Shaping a nanobody against a bacterial PIN domain protein

The site on this bacterial PIN domain-containing protein posed a problem of mixed chemistry. Aromatic and aliphatic side chains, which favor burial, lay among charged groups, amides and exposed backbone, which need polar partners once water is displaced. A nanobody had to accommodate both across helices and a connecting loop.

Target sequence: MYSFDASSMIHAWDNYPPENKHFDSLWEWFSNKMQSKEFVISKKAFEEVSHKIPECGTWLQDNNIKIYDLTSKSILRAKDIKALLGIIEEEYTKGVGENDLFIIAIAQELGTTLVTEEGRQGVLPALKSNYKIPAVCNMASVGVENCNFLNLLK

Starting nanobody: QVKLQQSGGGLVQPGGSLRLSCAASESVSNLVAMGWYRQAPGNQRELVATITPDVFEGYADSVKGRFTISRDNAKNTVYLQMNNLEPGDTAVYYCNLLVKIRPRIHYDYWGQGTQVTVSS

Structure prediction before any mutation:
């Protein structure tokens, strides 16, 4: 089961627009995976997509993507991840933001592979608050499998 | 400027096979799809086959199981293998490269066209 962040859905929508005939089979495949609940999204990621590209949000709803909201467990998981990164209060830096923490925490709770276009950090930043989504997911105490959109298609 | 040179095609009997080729004059950055379209007289141009740079393939229902798209990145070339050809496959075939310029803004490169005629 795979869950999407906003960057991965925006990447797909912008690079492979559904109105272009080249991508009819790609978006049919997406629709089938969403209807079978193999592809899901967190409410935080869905809201960000819908805000940035309303047409993409509408398409996801029309194709019945399963949307997972925050639970008390995922809120606690996000809080634990925030502490692991050394982020105090609202002192976010170049790394993950608050919505990213919730998206990661929901993927951790569900046991999904998180699909994200955020860059992999071959050399990790000195400050953990500068970790991007893949680096945070790869922390042993977080343990969220992750891939980018192109790897998902393979 | 990228130029697409098509080769292959011609006259073939029903049940026969042809292989179309389309070579780009240079490597194309921001390529998001490669494909083949066809146009029969009196019809609109229709997509026949497409492949993304990551080898995701798509086919028109009318050619599924008979046609295969492939590419050779080292030669900047896309191929269409057409098997078990039918008279209804008679058309001018055009290769197409789809390039992203900006988010949701794309540019099409077109080949010159290659006639395929399937006739007894």
């Amino acid at each position: 089961m795979y869950s999407f962040d906003a960057s991965s859905m925006i990447h797909a929508w912008d690079n492979y627009p559904p109105e272009n005939k080249h991508f009819d089979s790609l978006w049919e495949w997406f629709s089938n995976k969403m209807q079978s609940k193999e592809f899901v999204i967190s409410k935080k990621a869905f809201e960000e997509v819908s805000h940035k590209i309303p047409e993409c949000g509408t398409w996801l709803q029309d194709n019945n993507i399963k949307i997972y909201d925050l639970t008390s467990k995922s809120i606690l998981r996000a809080k634990d991840i925030k502490a692991l990164l050394g982020i105090i209060e609202e002192e976010y830096t170049k790394g993950v933001g608050e919505n990213d923490l919730f998206i990661i925490a929901i993927a951790q709770e569900l046991g999904t592979t998180l699909v994200t276009e955020e860059g992999r950090q071959g050399v990790l930043p000195a400050l953990k608050s500068n970790y991007k989504i893949p680096a945070v997911c790869n922390m042993a105490s977080v343990g969220v499998e992750n891939c980018n959109f192109l790897n998902l298609l393979k | 400027q990228v130029k697409l040179q098509q080769s292959g095609g011609g006259l073939v009997q029903p049940g026969g096979s042809l292989r179309l080729s389309c070579a780009a004059s240079e490597s194309v950055s921001n390529l998001v799809a490669m494909g083949w379209y066809r146009q029969a007289p009196g019809n609109q141009r229709e997509l026949v086959a497409t492949i993304t740079p990551d080898v995701f393939e798509g086919y028109a229902d009318s050619v599924k199981g008979r046609f295969t798209i492939s590419r050779d990145n080292a030669k900047n070339t896309v191929y269409l293998q057409m098997n078990n050809l039918e008279p209804g496959d008679t058309a001018v075939y055009y290769c197409n490269l789809l390039v992203k310029i900006r988010p949701r803004i794309h540019y099409d490169y077109w080949g010159q066209g290659t006639q395929v005629t399937v006739s007894s």

The structures were models, and every effect on binding described here came from a calculation rather than an experiment. Residues are numbered sequentially along each chain, not by an antibody convention.

In the starting model, the binder's CDR3 lay along the target's Trp13 to Glu19. Its Val32, Ala33, Leu47, Thr50, Asn96 and Leu98 gathered around the target's His22 and Phe23, while its Phe56 rested against Ser25, Leu26 and Trp29. This design served as the first lead.

Trial 1. With S29P and V32T in place, both in CDR1, the binder was predicted to outbind the starting design. Position 29 made no lasting contact as either serine or proline. Val32 had touched the target's Tyr16 and Phe23, whereas Thr32, similar in shape but more polar, kept only Tyr16. The binder's Pro53 also settled against Tyr16 and Leu150. Proline may have stiffened the loop, but neither change was tested alone, so neither could take the credit. Both were carried forward.

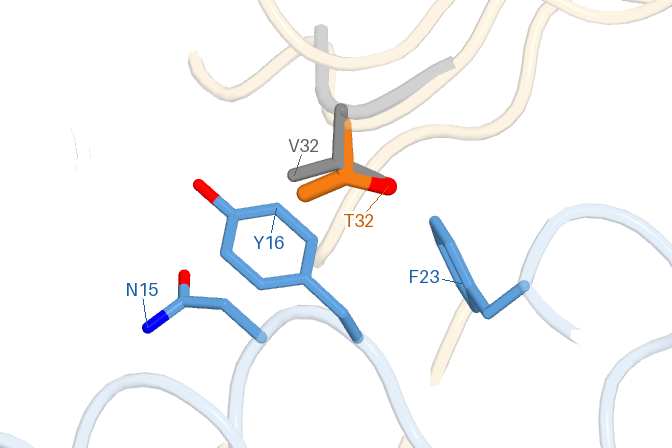
V32T beside the target's Asn15, Tyr16 and Phe23, with the old side chain in gray, the new one in orange and target residues in blue. The close-ups each come from a single predicted structure, whose polar contacts are dashed; a bond that most other predictions lack is treated as absent in the text.

Trial 2. H106Y, in CDR3, weakened predicted binding. Like histidine, tyrosine hydrogen-bonded to the backbone of the target's Asn15 and leaned on Pro17. The differences lay elsewhere: the binder's Pro53 left Tyr16 and Leu150, Thr52 traded Phe23 for Tyr16, and Thr32 and Phe56 picked up Phe23. The larger ring may have shifted how the binder sat, although the local contacts did not explain the loss. His106 stayed.

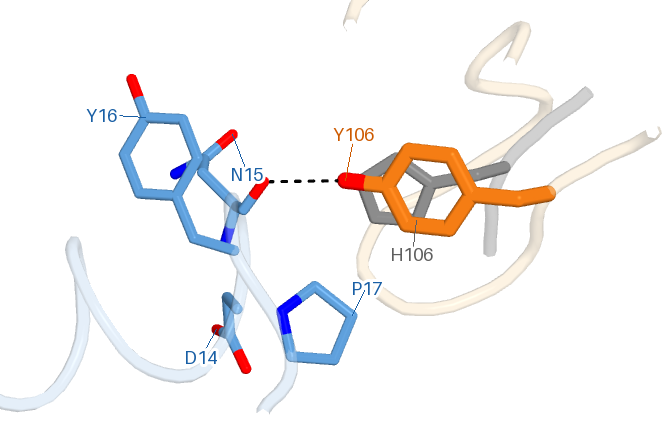
H106Y with the target's Asp14, Asn15, Tyr16 and Pro17.

Trial 3. Incorporating H106R reduced the computed affinity. Arginine kept the Asn15 backbone bond and the Pro17 contact, and it also reached the backbone of the target's Asp14. Meanwhile the binder's Thr32 and Pro53 lost Tyr16, and Thr52 lost Phe23. The added hydrogen bonding apparently did not make up for looser packing around those rings, and the change was dropped.

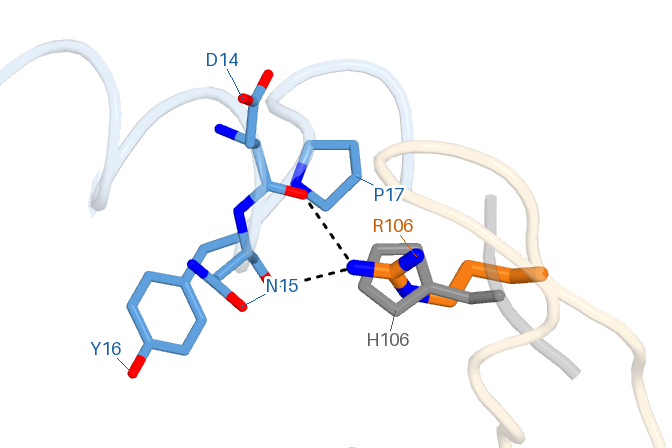
H106R with the target's loop from Asp14 to Pro17.

Trial 4. Carrying F56Y in CDR2 and R104M in CDR3, the binder fell far short of the current lead in the calculation. Phe56 had contacted the target's Ser25, Leu26, Trp29 and Leu153; tyrosine retained only Leu26 and added Phe23. Met104 still lay against Trp13 and Asp14, kept a backbone hydrogen bond to Asp14 and reached the target's Ile53. However, it could not reproduce arginine's salt bridge to Glu19 or its side-chain bond to the Trp13 backbone. Either change could have done the damage, and neither was kept.

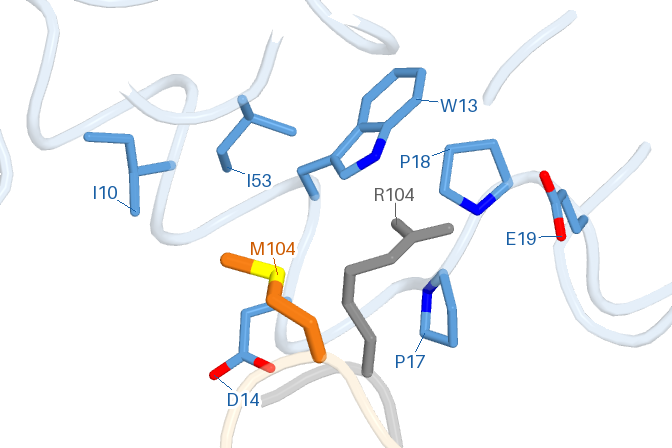
R104M among target residues including Trp13, Asp14, Glu19 and Ile53.

Trial 5. P53E, in CDR2, strengthened predicted binding. Proline had offered only nonpolar contact to the target's Tyr16 and Leu150. Glutamate preserved both contacts and added a hydrogen bond to Tyr16, while the binder's Thr32 regained Phe23 and Thr52 gained Tyr16. A side chain with a hydrocarbon stem and a polar tip seemed well suited to a tyrosine, which presents both a ring and a hydroxyl. This design became the current lead.

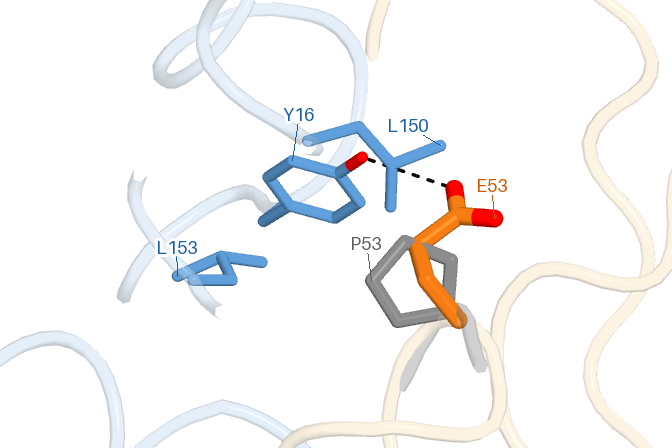
P53E with the target's Tyr16, Leu150 and Leu153.

Trial 6. Incorporating V55P, also in CDR2, sharply reduced the modelled affinity. Valine had rested against Leu153 and Lys154 at the target's C-terminal end, but proline only grazed Leu150 and Leu153. The binder's Glu53 lost Tyr16 altogether, hydrogen bond included, and Thr32 lost Phe23. Proline restricts the backbone and removes its amide hydrogen, so it probably distorted the turn that presented Glu53. Val55 was retained.

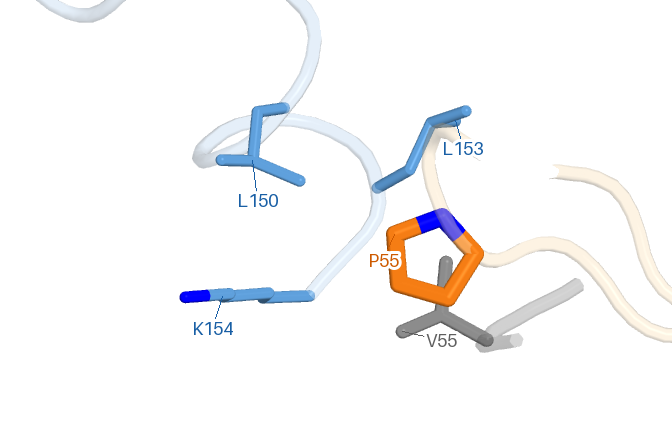
V55P near the target's Leu150, Leu153 and Lys154.

Trial 7. With H106M in place, the binder appeared to match the current lead in predicted binding. Methionine gave up the hydrogen bond to the target's Asn15 backbone but lay against Asn15 and Pro17, and the binder's Leu98 gained contact with Asn20. Since tyrosine and arginine had kept that bond and fared worse, fitting without disturbing the rest of the interface probably mattered more here than the bond itself. With no clear gain, histidine remained.

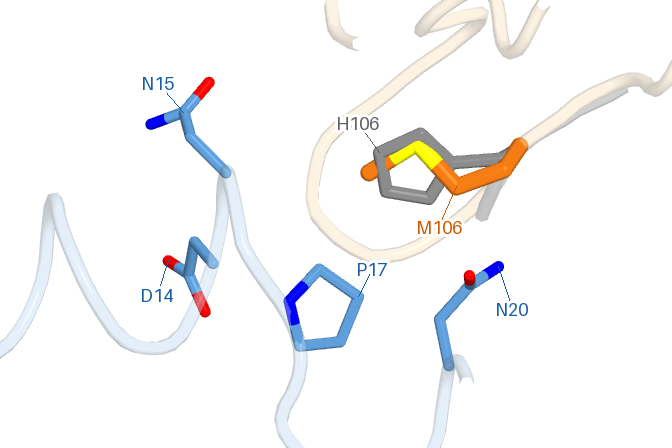
H106M with the target's Asp14, Asn15, Pro17 and Asn20.

Trial 8. T32F greatly weakened computed binding. Phenylalanine touched the target's Tyr16 and Phe23, as threonine had, and extended to Asn15. But the binder's Ala33 lost Phe23, Thr52 lost Tyr16, and the hydrogen bond from Glu53 to Tyr16 broke. Its Asp61 also came close to the like-charged Glu28 of the target. A space that had accommodated valine and threonine was likely too tight for a ring, which pushed its neighbors out of place. Thr32 stayed.

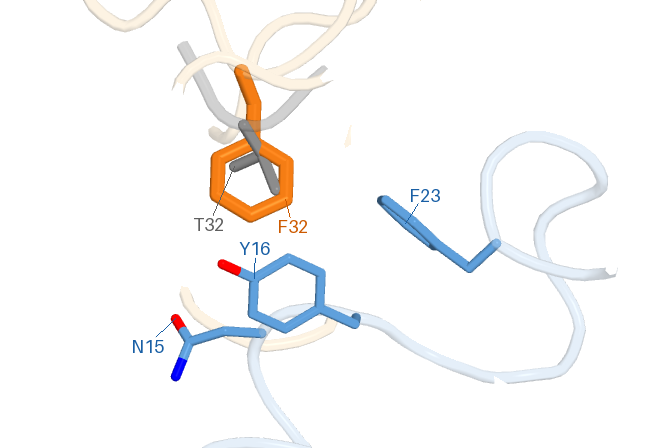
T32F with the target's Asn15, Tyr16 and Phe23.

Trial 9. Incorporating R104S cut the predicted affinity steeply. Arginine had lain along the target's Trp13, Asp14 and Pro17, bonded to the backbone of Trp13 and Asp14, and paired with Glu19. Serine held none of these contacts, and the binder adopted another pose. This suggested that arginine's reach and positive charge anchored CDR3, a reading consistent with the earlier methionine variant, though that had carried a second change. Arg104 was kept.

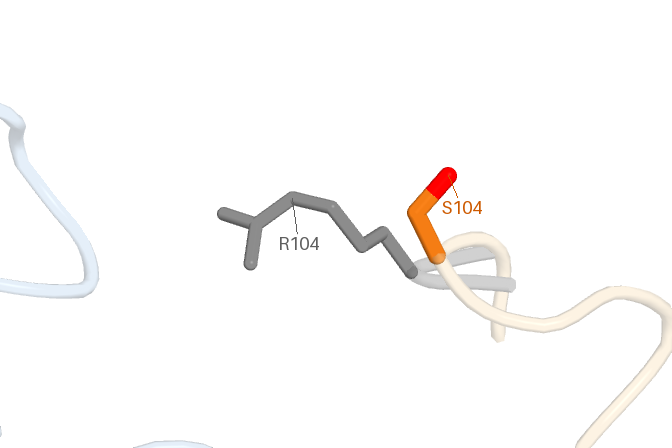
R104S, with the old binder laid onto the new pose and no target residue near enough to draw.

Trial 10. With F56T in place, the binder was predicted to underperform the current lead by a wide margin. The phenyl ring had covered the target's Ser25, Leu26 and Trp29, whereas threonine found no stable partner and the binder docked differently. This largely hydrophobic patch seemed to need a large nonpolar side chain. Tyrosine's retreat from Trp29 in trial 4 hinted that even an added hydroxyl might be unwelcome. Phe56 remained.

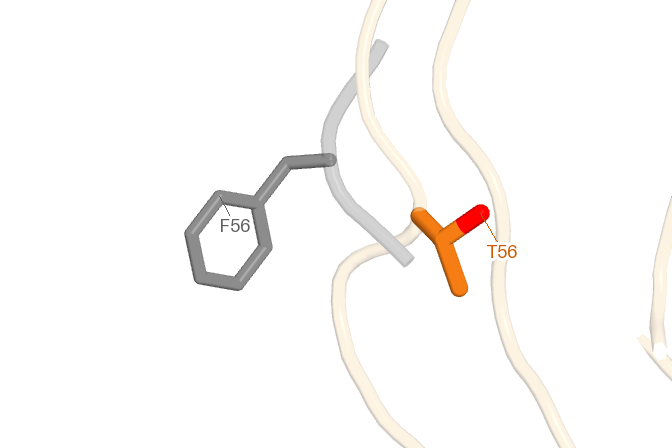
F56T, with the old binder superimposed on the new pose and no target residue within drawing range.

Trial 11. T52I, in CDR2, strengthened binding in the model. Threonine had contacted the target's Tyr16 and Phe23; isoleucine kept both and reached Leu26, although the binder's Ala33 slipped off Phe23. Isoleucine retains threonine's branching while replacing the hydroxyl with a longer hydrocarbon arm, which plausibly filled this nonpolar hollow better. The design became the current lead.

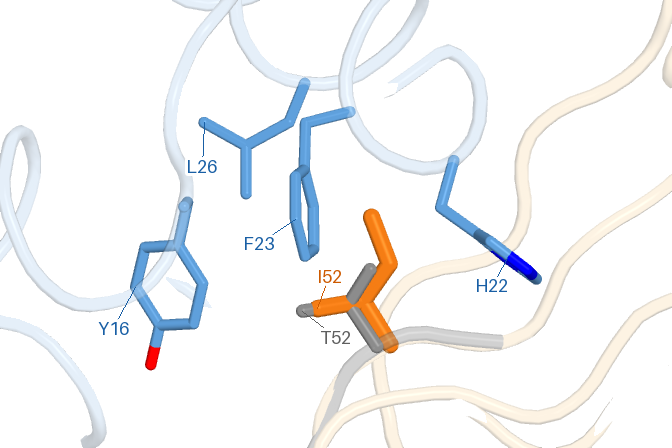
T52I with the target's Tyr16, His22, Phe23 and Leu26.

Trial 12. Incorporating E53G lowered the expected affinity. Glutamate had hydrogen-bonded to the target's Tyr16 and lain against Tyr16, Leu150 and Leu153, while glycine merely brushed Tyr16 and Leu150. The binder's Ala33 recovered Phe23 and Phe56 reached Leu153, but Thr32 lost Phe23. Together with trial 5, this suggested that the position benefited from both packing and a hydrogen bond, and Glu53 stayed.

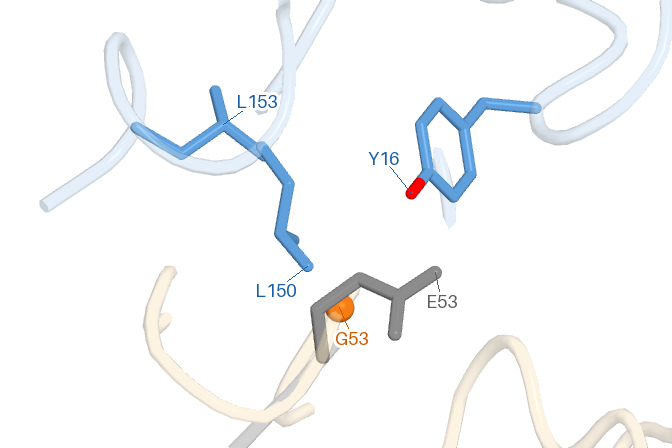
E53G with the target's Tyr16, Leu150 and Leu153.

Trial 13. With Y59N in place, at the end of CDR2, the binder was computed to bind about as well as the current lead. Both tyrosine and asparagine only skimmed the target's Ser25, so removing the ring probably sacrificed little buried surface. The change was not adopted.

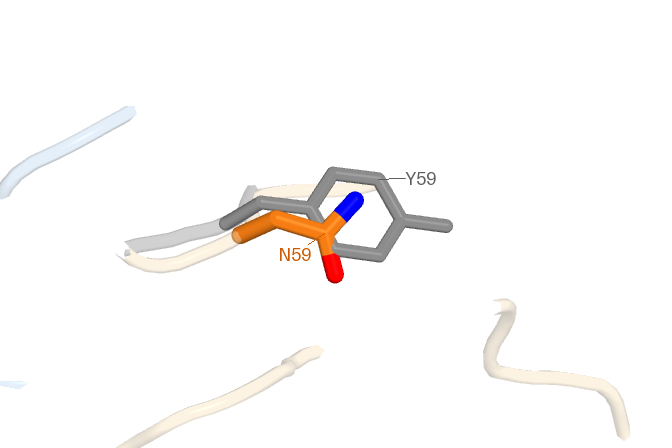
Y59N, with no target residue close enough to be shown.

Trial 14. I105E, in CDR3, left predicted binding essentially unchanged. Although it sat between the binder's Arg104 and His106, neither isoleucine nor glutamate engaged the target persistently. The new charge presumably faced solvent, and Ile105 was left in place.

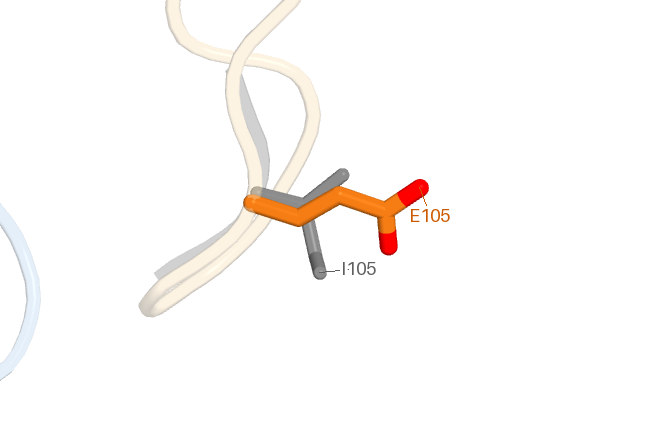
I105E, with no target residue near enough to appear.

Trial 15. Incorporating P103R, also in CDR3, did not appreciably alter the modelled affinity. Arginine touched the target's Asp14 as proline had, and the binder's Arg104 gained contact with Pro17. No salt bridge formed with Asp14, a reminder that neighboring opposite charges need not pair. Pro103 remained.

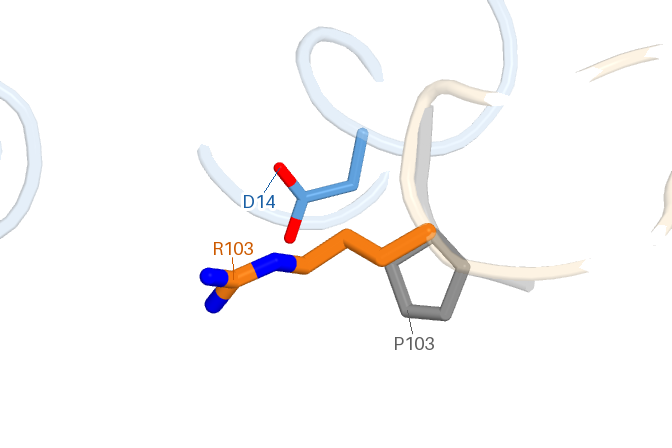
P103R beside the target's Asp14.

The best design overall was that of trial 11, carrying S29P, V32T, T52I and P53E. It was predicted to bind far better than the start, with a confidently modelled interface.

Final nanobody: QVKLQQSGGGLVQPGGSLRLSCAASESVPNLTAMGWYRQAPGNQRELVATIIEDVFEGYADSVKGRFTISRDNAKNTVYLQMNNLEPGDTAVYYCNLLVKIRPRIHYDYWGQGTQVTVSS

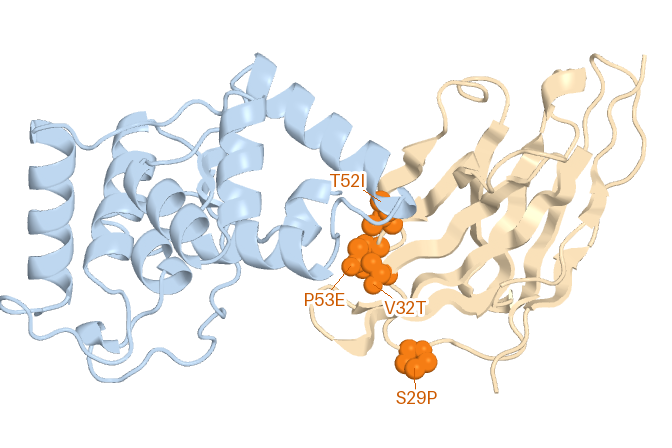
The whole final complex, with the target in pale blue, the binder in pale orange and side chains that differ from the start as orange spheres.

The predictions favored a binder held by a long, positive arginine at 104, which paired with the target's Glu19 and bonded to the backbone at Trp13, and by a nonpolar ring at 56 over Leu26 and Trp29. Between these anchors, the target's Tyr16 and Phe23 were best served by a small side chain at 32, a branched hydrophobe at 52 and a glutamate at 53 that could both pack and hydrogen-bond. Valine suited 55, and histidine or methionine suited 106. The final model also had the binder's Thr50 and Asn96 bonded to His22 and its Lys100 to Asn15, though these positions were never varied. Positions 59, 103 and 105 tolerated the replacements tried. The predictions disfavored shrinking either anchor, stripping the side chain from 53, and placing a bulky ring at 32, proline at 55, or tyrosine or arginine at 106.